Fitting a Minibinder to an Acidic Site on a Cyanobacterial Response Regulator

A surface that mixes carboxylates with exposed hydrocarbon poses a chemical problem: a binder must cover the nonpolar side chains without stripping the charged ones of water and offering nothing in return. Such a site lay on the target studied here, a response regulatory domain-containing protein from Cyanobacteriota.

The target sequence was: MIYSTLSTDWECTLNPGQNKFDPRPLVLAVDDDLDNLELMSQILDLFGCSCLGTVDGKTTLAIIRDRLPDLILLDIRLPDIDGIELISQIKQDPKLVNIPIIAVTSLARPEDRKRILLAGFTDYICKPFNLDNLEITIRRHLH

The starting binder, of 81 residues, was: GERRRRILAKVRELQEQHARLSRQLFSMFLRHRNGITEDIDLDEFDYTDEDVRDFFQTRPYRQISNFMTRLIARHLARLPQ

Computed backbone of the complex, before any changes:
């Protein structure tokens, strides 16, 4: 039987976001829709993660360099930059290359998903979200 | 007009999302409570009124439902009276 953190929290157990030596993982979410970012922040809190959101692909790289998140959720259909182009820029930086980057996509075809992985994304999450799959995917790539 | 239609279409979308997330959370709650690891069909699962009442008191449900309710209300407030 595999436990999930969400299942453990059903008895209203508080999951403190910080202690003296094990802070909550930081997830950067990149999406041009503020409602989506706010919802993702709520969901990530349930999973025991901190969330930093940005709506702007142009500032995303600077934020990644400054904050060094433990994982990145990146909508590949950003209006100001192709998400695939952004991952290429991230992978060129030796300080950033090992941060897991999860594509957020509504693309369902196998060839689209293959293209995403070949572009260097660590994994993908399909919309509309399934909370079990979202938790499993995020936890697989957080240590 | 068109702005009103866009607002109402967004509200319907958010209401559907709220319902979908709530059903997923309830399935997760039932599986946790009953020690089940595989997916369940809520339409066939034998849950009780007490299960539903207990679920509504859980932190995951309250957090998501309160947020979705506030988000929907924000969009509705943009309609003319």
């Amino acid at each position: 039987m595999i436990y999930s953190t969400l299942s453990t929290d059903w008895e209203c157990t508080l999951n403190p976001g910080q202690n003296k030596f094990d802070p909550r993982p930081l997830v950067l979410a990149v999406d041009d829709d503020l409602d989506n970012l706010e919802l993702m922040s709520q969901i990530l809190d349930l999973f025991g993660c901190s969330c930093l959101g940005t709506v702007d692909g142009k500032t995303t790289l600077a934020i990644i360099r400054d904050r060094l998140p433990d994982l990145i959720l990146l909508d590949i259909r950003l209006p100001d930059i192709d998400g695939i182009e952004l991952i290429s820029q991230i992978k060129q930086d030796p300080k950033l290359v090992n941060i897991p980057i999860i594509a957020v996509t509504s693309l369902a075809r196998p060839e689209d998903r293959k293209r995403i992985l070949l572009a260097g994304f660590t994994d993908y999450i399909c919309k509309p979200f399934n909370l079990d799959n979202l938790e499993i995917t995020i936890r697989r790539h957080l240590h | 007009g068109e702005r009103r239609r866009r607002i109402l279409a967004k509200v319907r979308e958010l209401q559907e999302q709220h319902a979908r997330l709530s059903r997923q959370l309830f399935s997760m709650f039932l599986r946790h409570r009953n020690g089940i690891t595989e997916d369940i069909d809520l339409d066939e699962f034998d849950y009780t009124d007490e299960d539903v009442r207990d679920f509504f008191q859980t932190r995951p449900y309250r957090q998501i439902s309160n947020f979705m309710t506030r988000l929907i209300a924000r969009h509705l407030a943009r309609l003319p009276q």

All structures and binding effects were computed, and experiments might show otherwise. Each mutant was made from the running best and compared with it.

The first mutant had histidine in place of Leu71, a helix 3 residue resting against target Asp35. Predicted affinity turned out higher, and the mutation was kept. Histidine hydrogen-bonded to target Asp35 and Glu38, probably giving these carboxylates a polar partner that leucine could not supply.

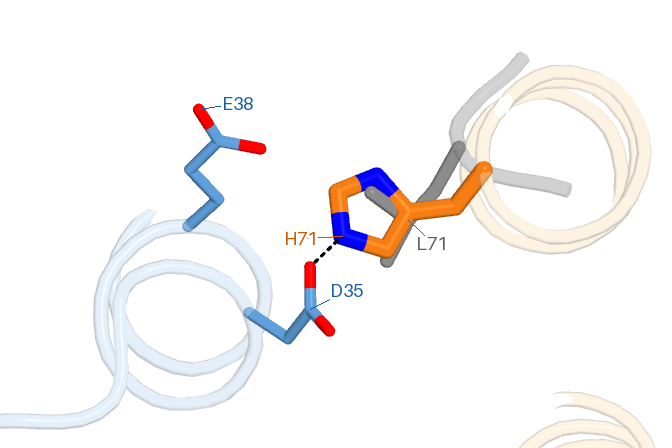
Histidine (orange) in place of Leu71 (gray), with target Asp35 and Glu38 (blue). The close-ups each come from a single predicted structure, whose polar contacts are dashed; the description keeps to bonds found in a majority of the models.

The second mutant had isoleucine in place of Gln17, arginine in place of His32 and serine in place of Thr69. On helix 1, Gln17 had touched target Leu39, and His32 target Trp10 and Thr13; Thr69, on helix 3, had no steady contact. The mutations had little effect on predicted binding and were dropped. Isoleucine only grazed Leu39, while arginine stayed against Trp10 and hydrogen-bonded to Thr13 and the target's Asp9 backbone, apparently for no net gain.

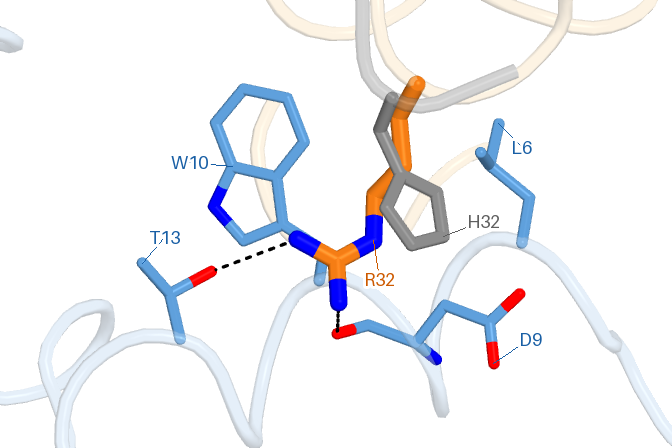
Arginine in place of His32, with target Leu6, Asp9, Trp10 and Thr13.

Next came arginine in place of Lys10, leucine in place of His71 and glycine in place of Ala73. Lys10, on helix 1, had formed salt bridges with target Asp33 and Asp35, His71 had bonded to Asp35 and Glu38, and Ala73 had no lasting contact. With these mutations the binder was expected to bind better, and all were carried forward. Arginine retained the bridges, while leucine gave up histidine's hydrogen bonds. Arginine's broad guanidinium group may suit the paired aspartates, but no mutation was isolated, and the contacts did not explain the gain.

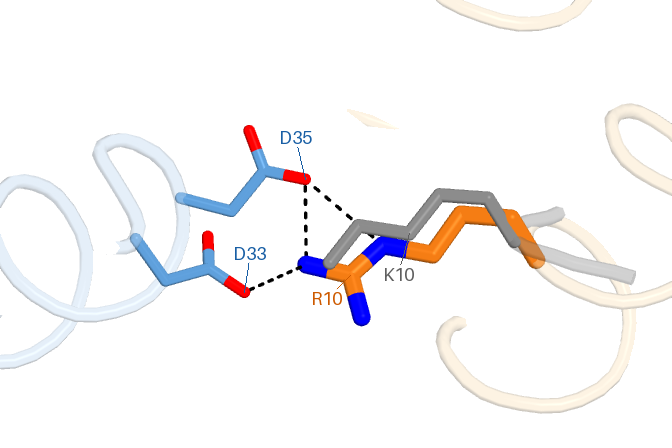
Arginine in place of Lys10, with target Asp33 and Asp35.

The fourth mutant carried tryptophan in place of Leu25 and threonine in place of Phe67. Leu25, on helix 1, had lain against target Trp10 and Leu131, and Phe67, on helix 3, against Glu38, Leu39 and Gln42. Against the running best, this was predicted to be a far poorer binder. No reliable pose emerged. Tryptophan may have crowded the interface, or threonine left too much uncovered.

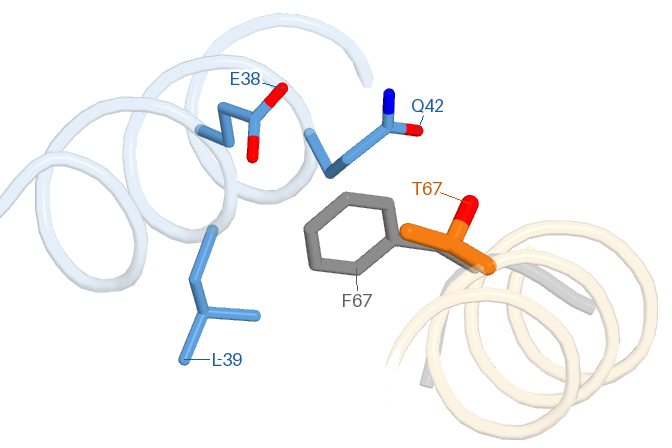
Threonine in place of Phe67, laid onto the earlier pose, with target Glu38, Leu39 and Gln42.

Glutamine in place of Leu25 was then paired with asparagine in place of Met28. Both helix 1 residues had touched target Trp10 and Leu131, with methionine also reaching Leu14 and Asp132. Predicted affinity turned out much lower. The binder adopted another pose in which neither amide held a contact, plausibly because both were poor partners for the nonpolar patch.

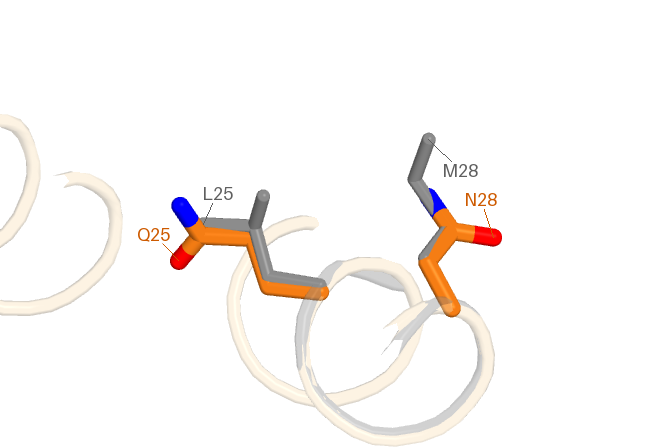
Glutamine in place of Leu25 and asparagine in place of Met28, with the old binder laid onto the new pose.

The sixth mutant had isoleucine in place of His32 and leucine in place of Phe55, on helix 2. Both had touched target Trp10, and histidine had also hydrogen-bonded to Thr13. The pair left predicted binding about the same and was not kept. Isoleucine still met Trp10, but the Thr13 bond and the contact from position 55 vanished, suggesting that neither mattered much.

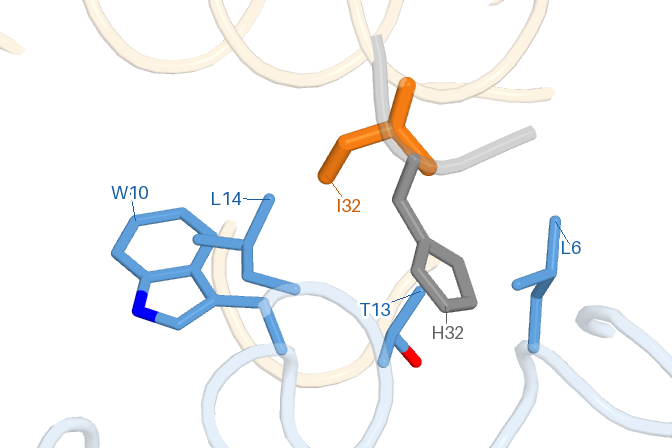
Isoleucine in place of His32, with target Leu6, Trp10, Thr13 and Leu14.

Tyrosine in place of Met28 followed, with leucine in place of Gln63. Methionine had spanned target Trp10, Leu14, Leu131 and Asp132, while Gln63, on helix 3, had hydrogen-bonded to target Gln42 and Asp45 and touched Leu46. The binder was then expected to bind far worse. Tyrosine reached only Trp10 and Leu14, and leucine only Leu46. Losing either the hold on Leu131 or glutamine's hydrogen bonds could have been responsible.

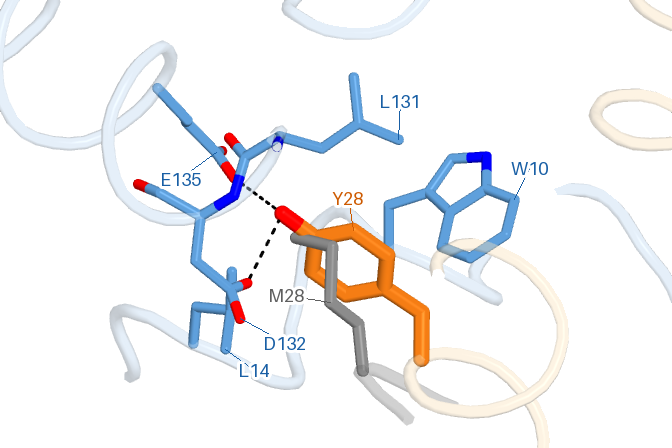
Tyrosine in place of Met28, with target Trp10, Leu14, Leu131, Asp132 and Glu135.

The eighth mutant had valine in place of Gln17, aspartate in place of Arg31 and glutamine in place of Arg33, all on helix 1. Gln17 had touched target Leu39, Arg31 had formed a salt bridge with Asp132, and Arg33 had no steady partner. The prediction was for a much poorer binder. The pose changed, and none of the new residues engaged the target. Repulsion between the new aspartate and target Asp132 was a likely, though unisolated, cause.

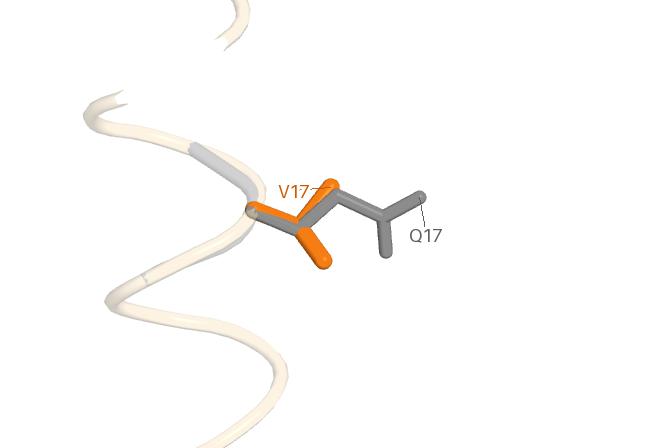
Valine in place of Gln17, with the old binder laid onto the new pose.

The ninth mutant had glutamine in place of Thr69, which had no lasting target contact. Predicted affinity was essentially unchanged, and threonine stayed. Glutamine found no partner either, consistent with a position outside the interface.

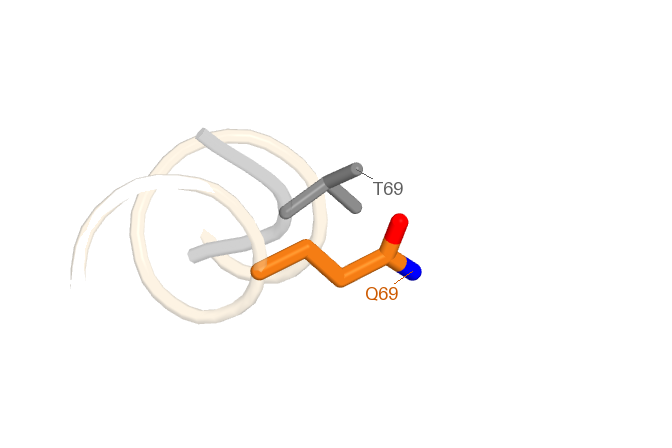
Glutamine in place of Thr69, with no target residue near enough to draw.

The tenth combined arginine in place of His32, glutamine in place of Ile64 and leucine in place of Phe67. His32 had met target Trp10 and Thr13; on helix 3, Ile64 had covered Gln42 and Leu46, and Phe67 had covered Glu38, Leu39 and Gln42. These mutations greatly weakened predicted binding. The pose shifted: arginine merely brushed target Leu6 and Ser7, glutamine lost Leu46, and leucine kept phenylalanine's partners. Since Arg32 had been tolerated earlier, poorer nonpolar packing by helix 3 seemed the likelier cause.

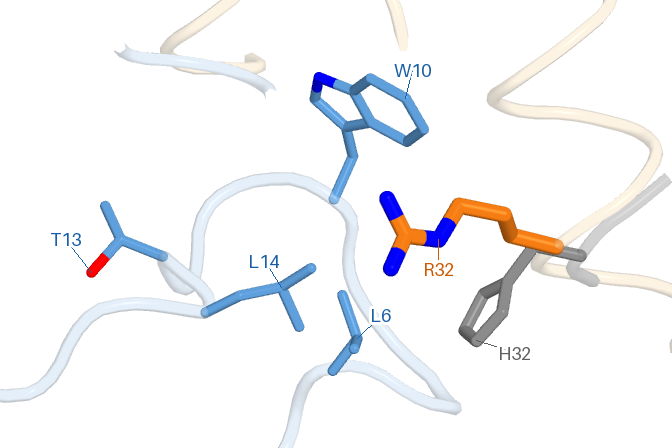
Arginine in place of His32, with target Leu6, Trp10, Thr13 and Leu14.

The eleventh had tyrosine in place of the binder's Leu14, leucine in place of Phe29 and tyrosine in place of Phe67. On helix 1, Leu14 had grazed target Asp35 and Phe29 had touched Trp10; Phe67 had lain over Glu38, Leu39 and Gln42. This mutant was expected to bind much worse. Leu29 and Tyr67 kept those contacts, and Tyr67 added a hydrogen bond to the Asp35 backbone. However, Tyr14 brushed target Asp33, Asp35 and Asn36, and binder Arg10 lost its bridge to Asp35, so the added bulk may have displaced the arginine.

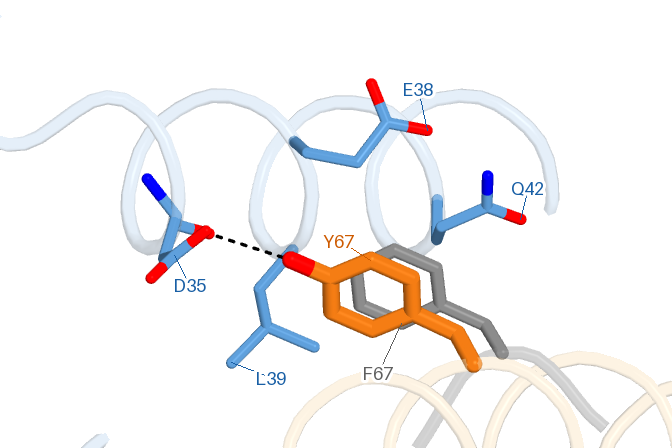
Tyrosine in place of Phe67, with target Asp35, Glu38, Leu39 and Gln42.

Histidine in place of Arg20 was next combined with lysine in place of Arg31. These helix 1 arginines had respectively touched target Pro128 and paired with Asp132. The mutant was predicted to be about as good a binder as the running best, which was retained. Histidine hydrogen-bonded to the target's Phe129 backbone and lysine preserved the salt bridge, suggesting that either cation could serve at position 31.

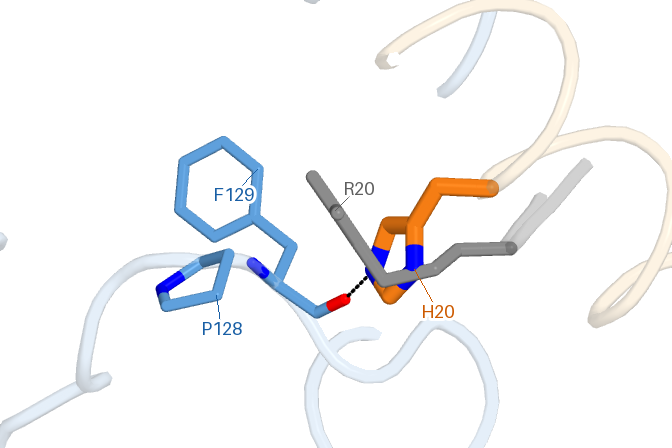
Histidine in place of Arg20, with target Pro128 and Phe129.

The thirteenth mutant had glutamate in place of both Arg33, which lacked a steady contact, and Arg74, which formed a salt bridge from helix 3 to target Glu38. Predicted affinity hardly moved, and neither mutation was kept. Glu33 touched target Leu6, while Glu74 had no partner. The lost bridge was probably dispensable, unless the new contact offset it.

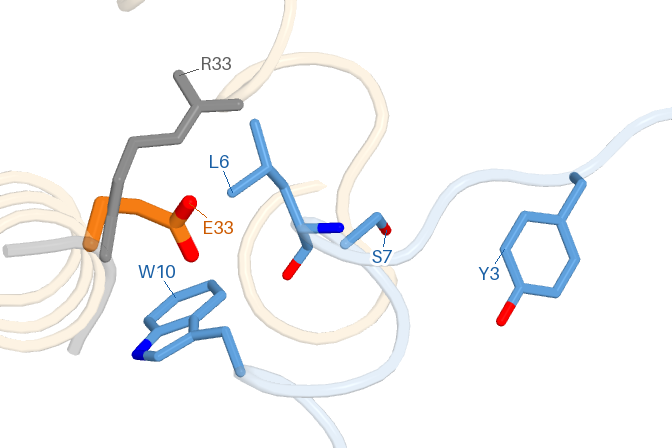
Glutamate in place of Arg33, with target Tyr3, Leu6, Ser7 and Trp10.

The fourteenth had aspartate in place of Pro60, which sat near the start of helix 3 among target Trp10, Glu11, Leu14 and Leu46. This single mutation severely weakened predicted binding. The complex could not be modelled with confidence, probably because a carboxylate was ill suited to a largely nonpolar niche beside a glutamate.

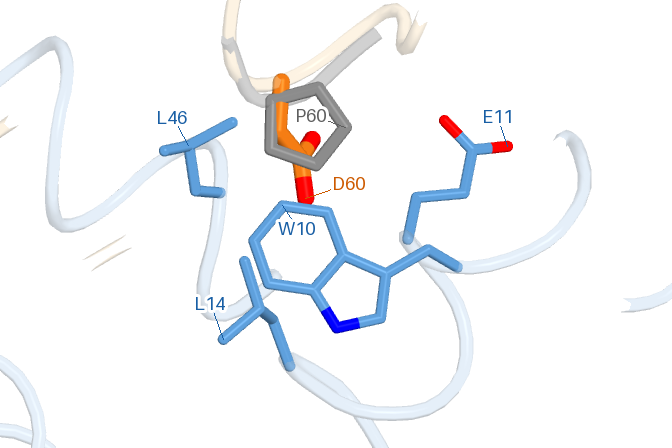
Aspartate in place of Pro60, laid onto the earlier pose, with target Trp10, Glu11, Leu14 and Leu46.

Threonine in place of Gln17 was then joined with arginine in place of Met28. Glutamine had touched target Leu39, and methionine Trp10, Leu14, Leu131 and Asp132. The binder was expected to bind better, and both mutations were adopted. Threonine scarcely reached Leu39, whereas arginine left Trp10 and Leu14, stayed against Leu131 and formed salt bridges with Asp132 and Glu135. Its hydrocarbon stem and charged tip plausibly served both kinds of neighbour, although it was not tested alone.

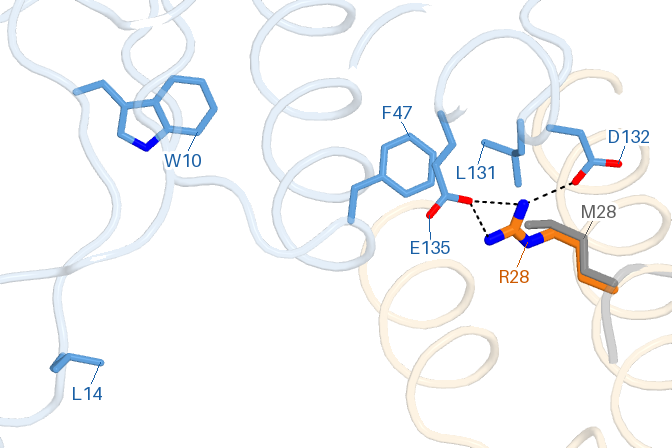
Arginine in place of Met28, with target Trp10, Leu14, Phe47, Leu131, Asp132 and Glu135.

The sixteenth mutant had threonine in place of the binder's Leu14, which had grazed target Asp35, and glutamate in place of Arg28, which had engaged Leu131, Asp132 and Glu135. It was predicted to be a far poorer binder. The pose changed and neither new residue held a contact, most likely because glutamate faced the target's carboxylates.

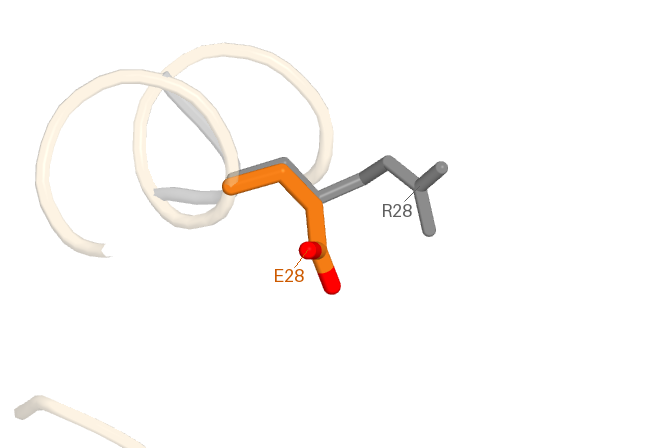
Glutamate in place of Arg28, with the old binder laid onto the new pose.

The best design was therefore the fifteenth mutant, which differed from the start by Arg10, Thr17, Arg28 and Gly73. It had a confidently modelled interface and was predicted to bind far better than the starting binder.

Its sequence was: GERRRRILARVRELQETHARLSRQLFSRFLRHRNGITEDIDLDEFDYTDEDVRDFFQTRPYRQISNFMTRLIGRHLARLPQ

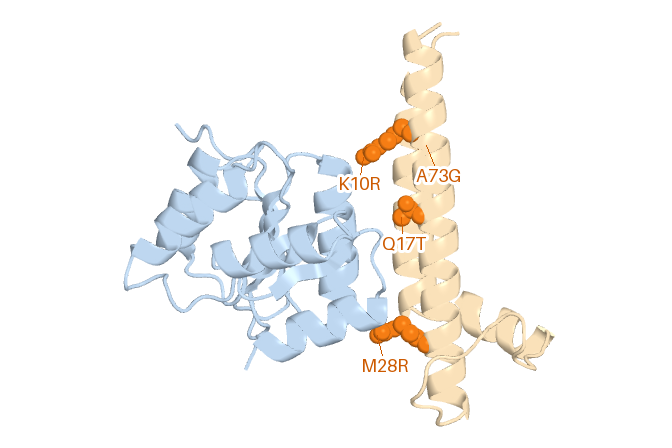
The final complex, with the target pale blue, the binder pale orange and the side chains that differ from the start as orange spheres.

Overall, the predictions favored a nonpolar centre flanked by positive charge. Binder Leu21, Leu25, Pro60, Ile64 and Phe67 covered the patch formed by target Leu39, Leu46 and Leu131. Gln24 hydrogen-bonded to the backbone of target Phe129 and Leu131, Gln63 to Gln42 and Asp45, and His75 to Asp35, though Leu21, Gln24 and His75 were never varied. Around this centre, the models favored arginine at binder position 10 for target Asp33 and Asp35, arginine at 28 for Leu131, Asp132 and Glu135, and either arginine or lysine at 31 for Asp132. Binder positions 20, 32, 33, 55, 69 and 74 appeared more tolerant. The predictions argued against aspartate at 60 and, with less certainty because the mutations came in groups, against acids at 28 or 31, loss of hydrogen bonding at 63, and polar or differently sized replacements at 25, 64 and 67.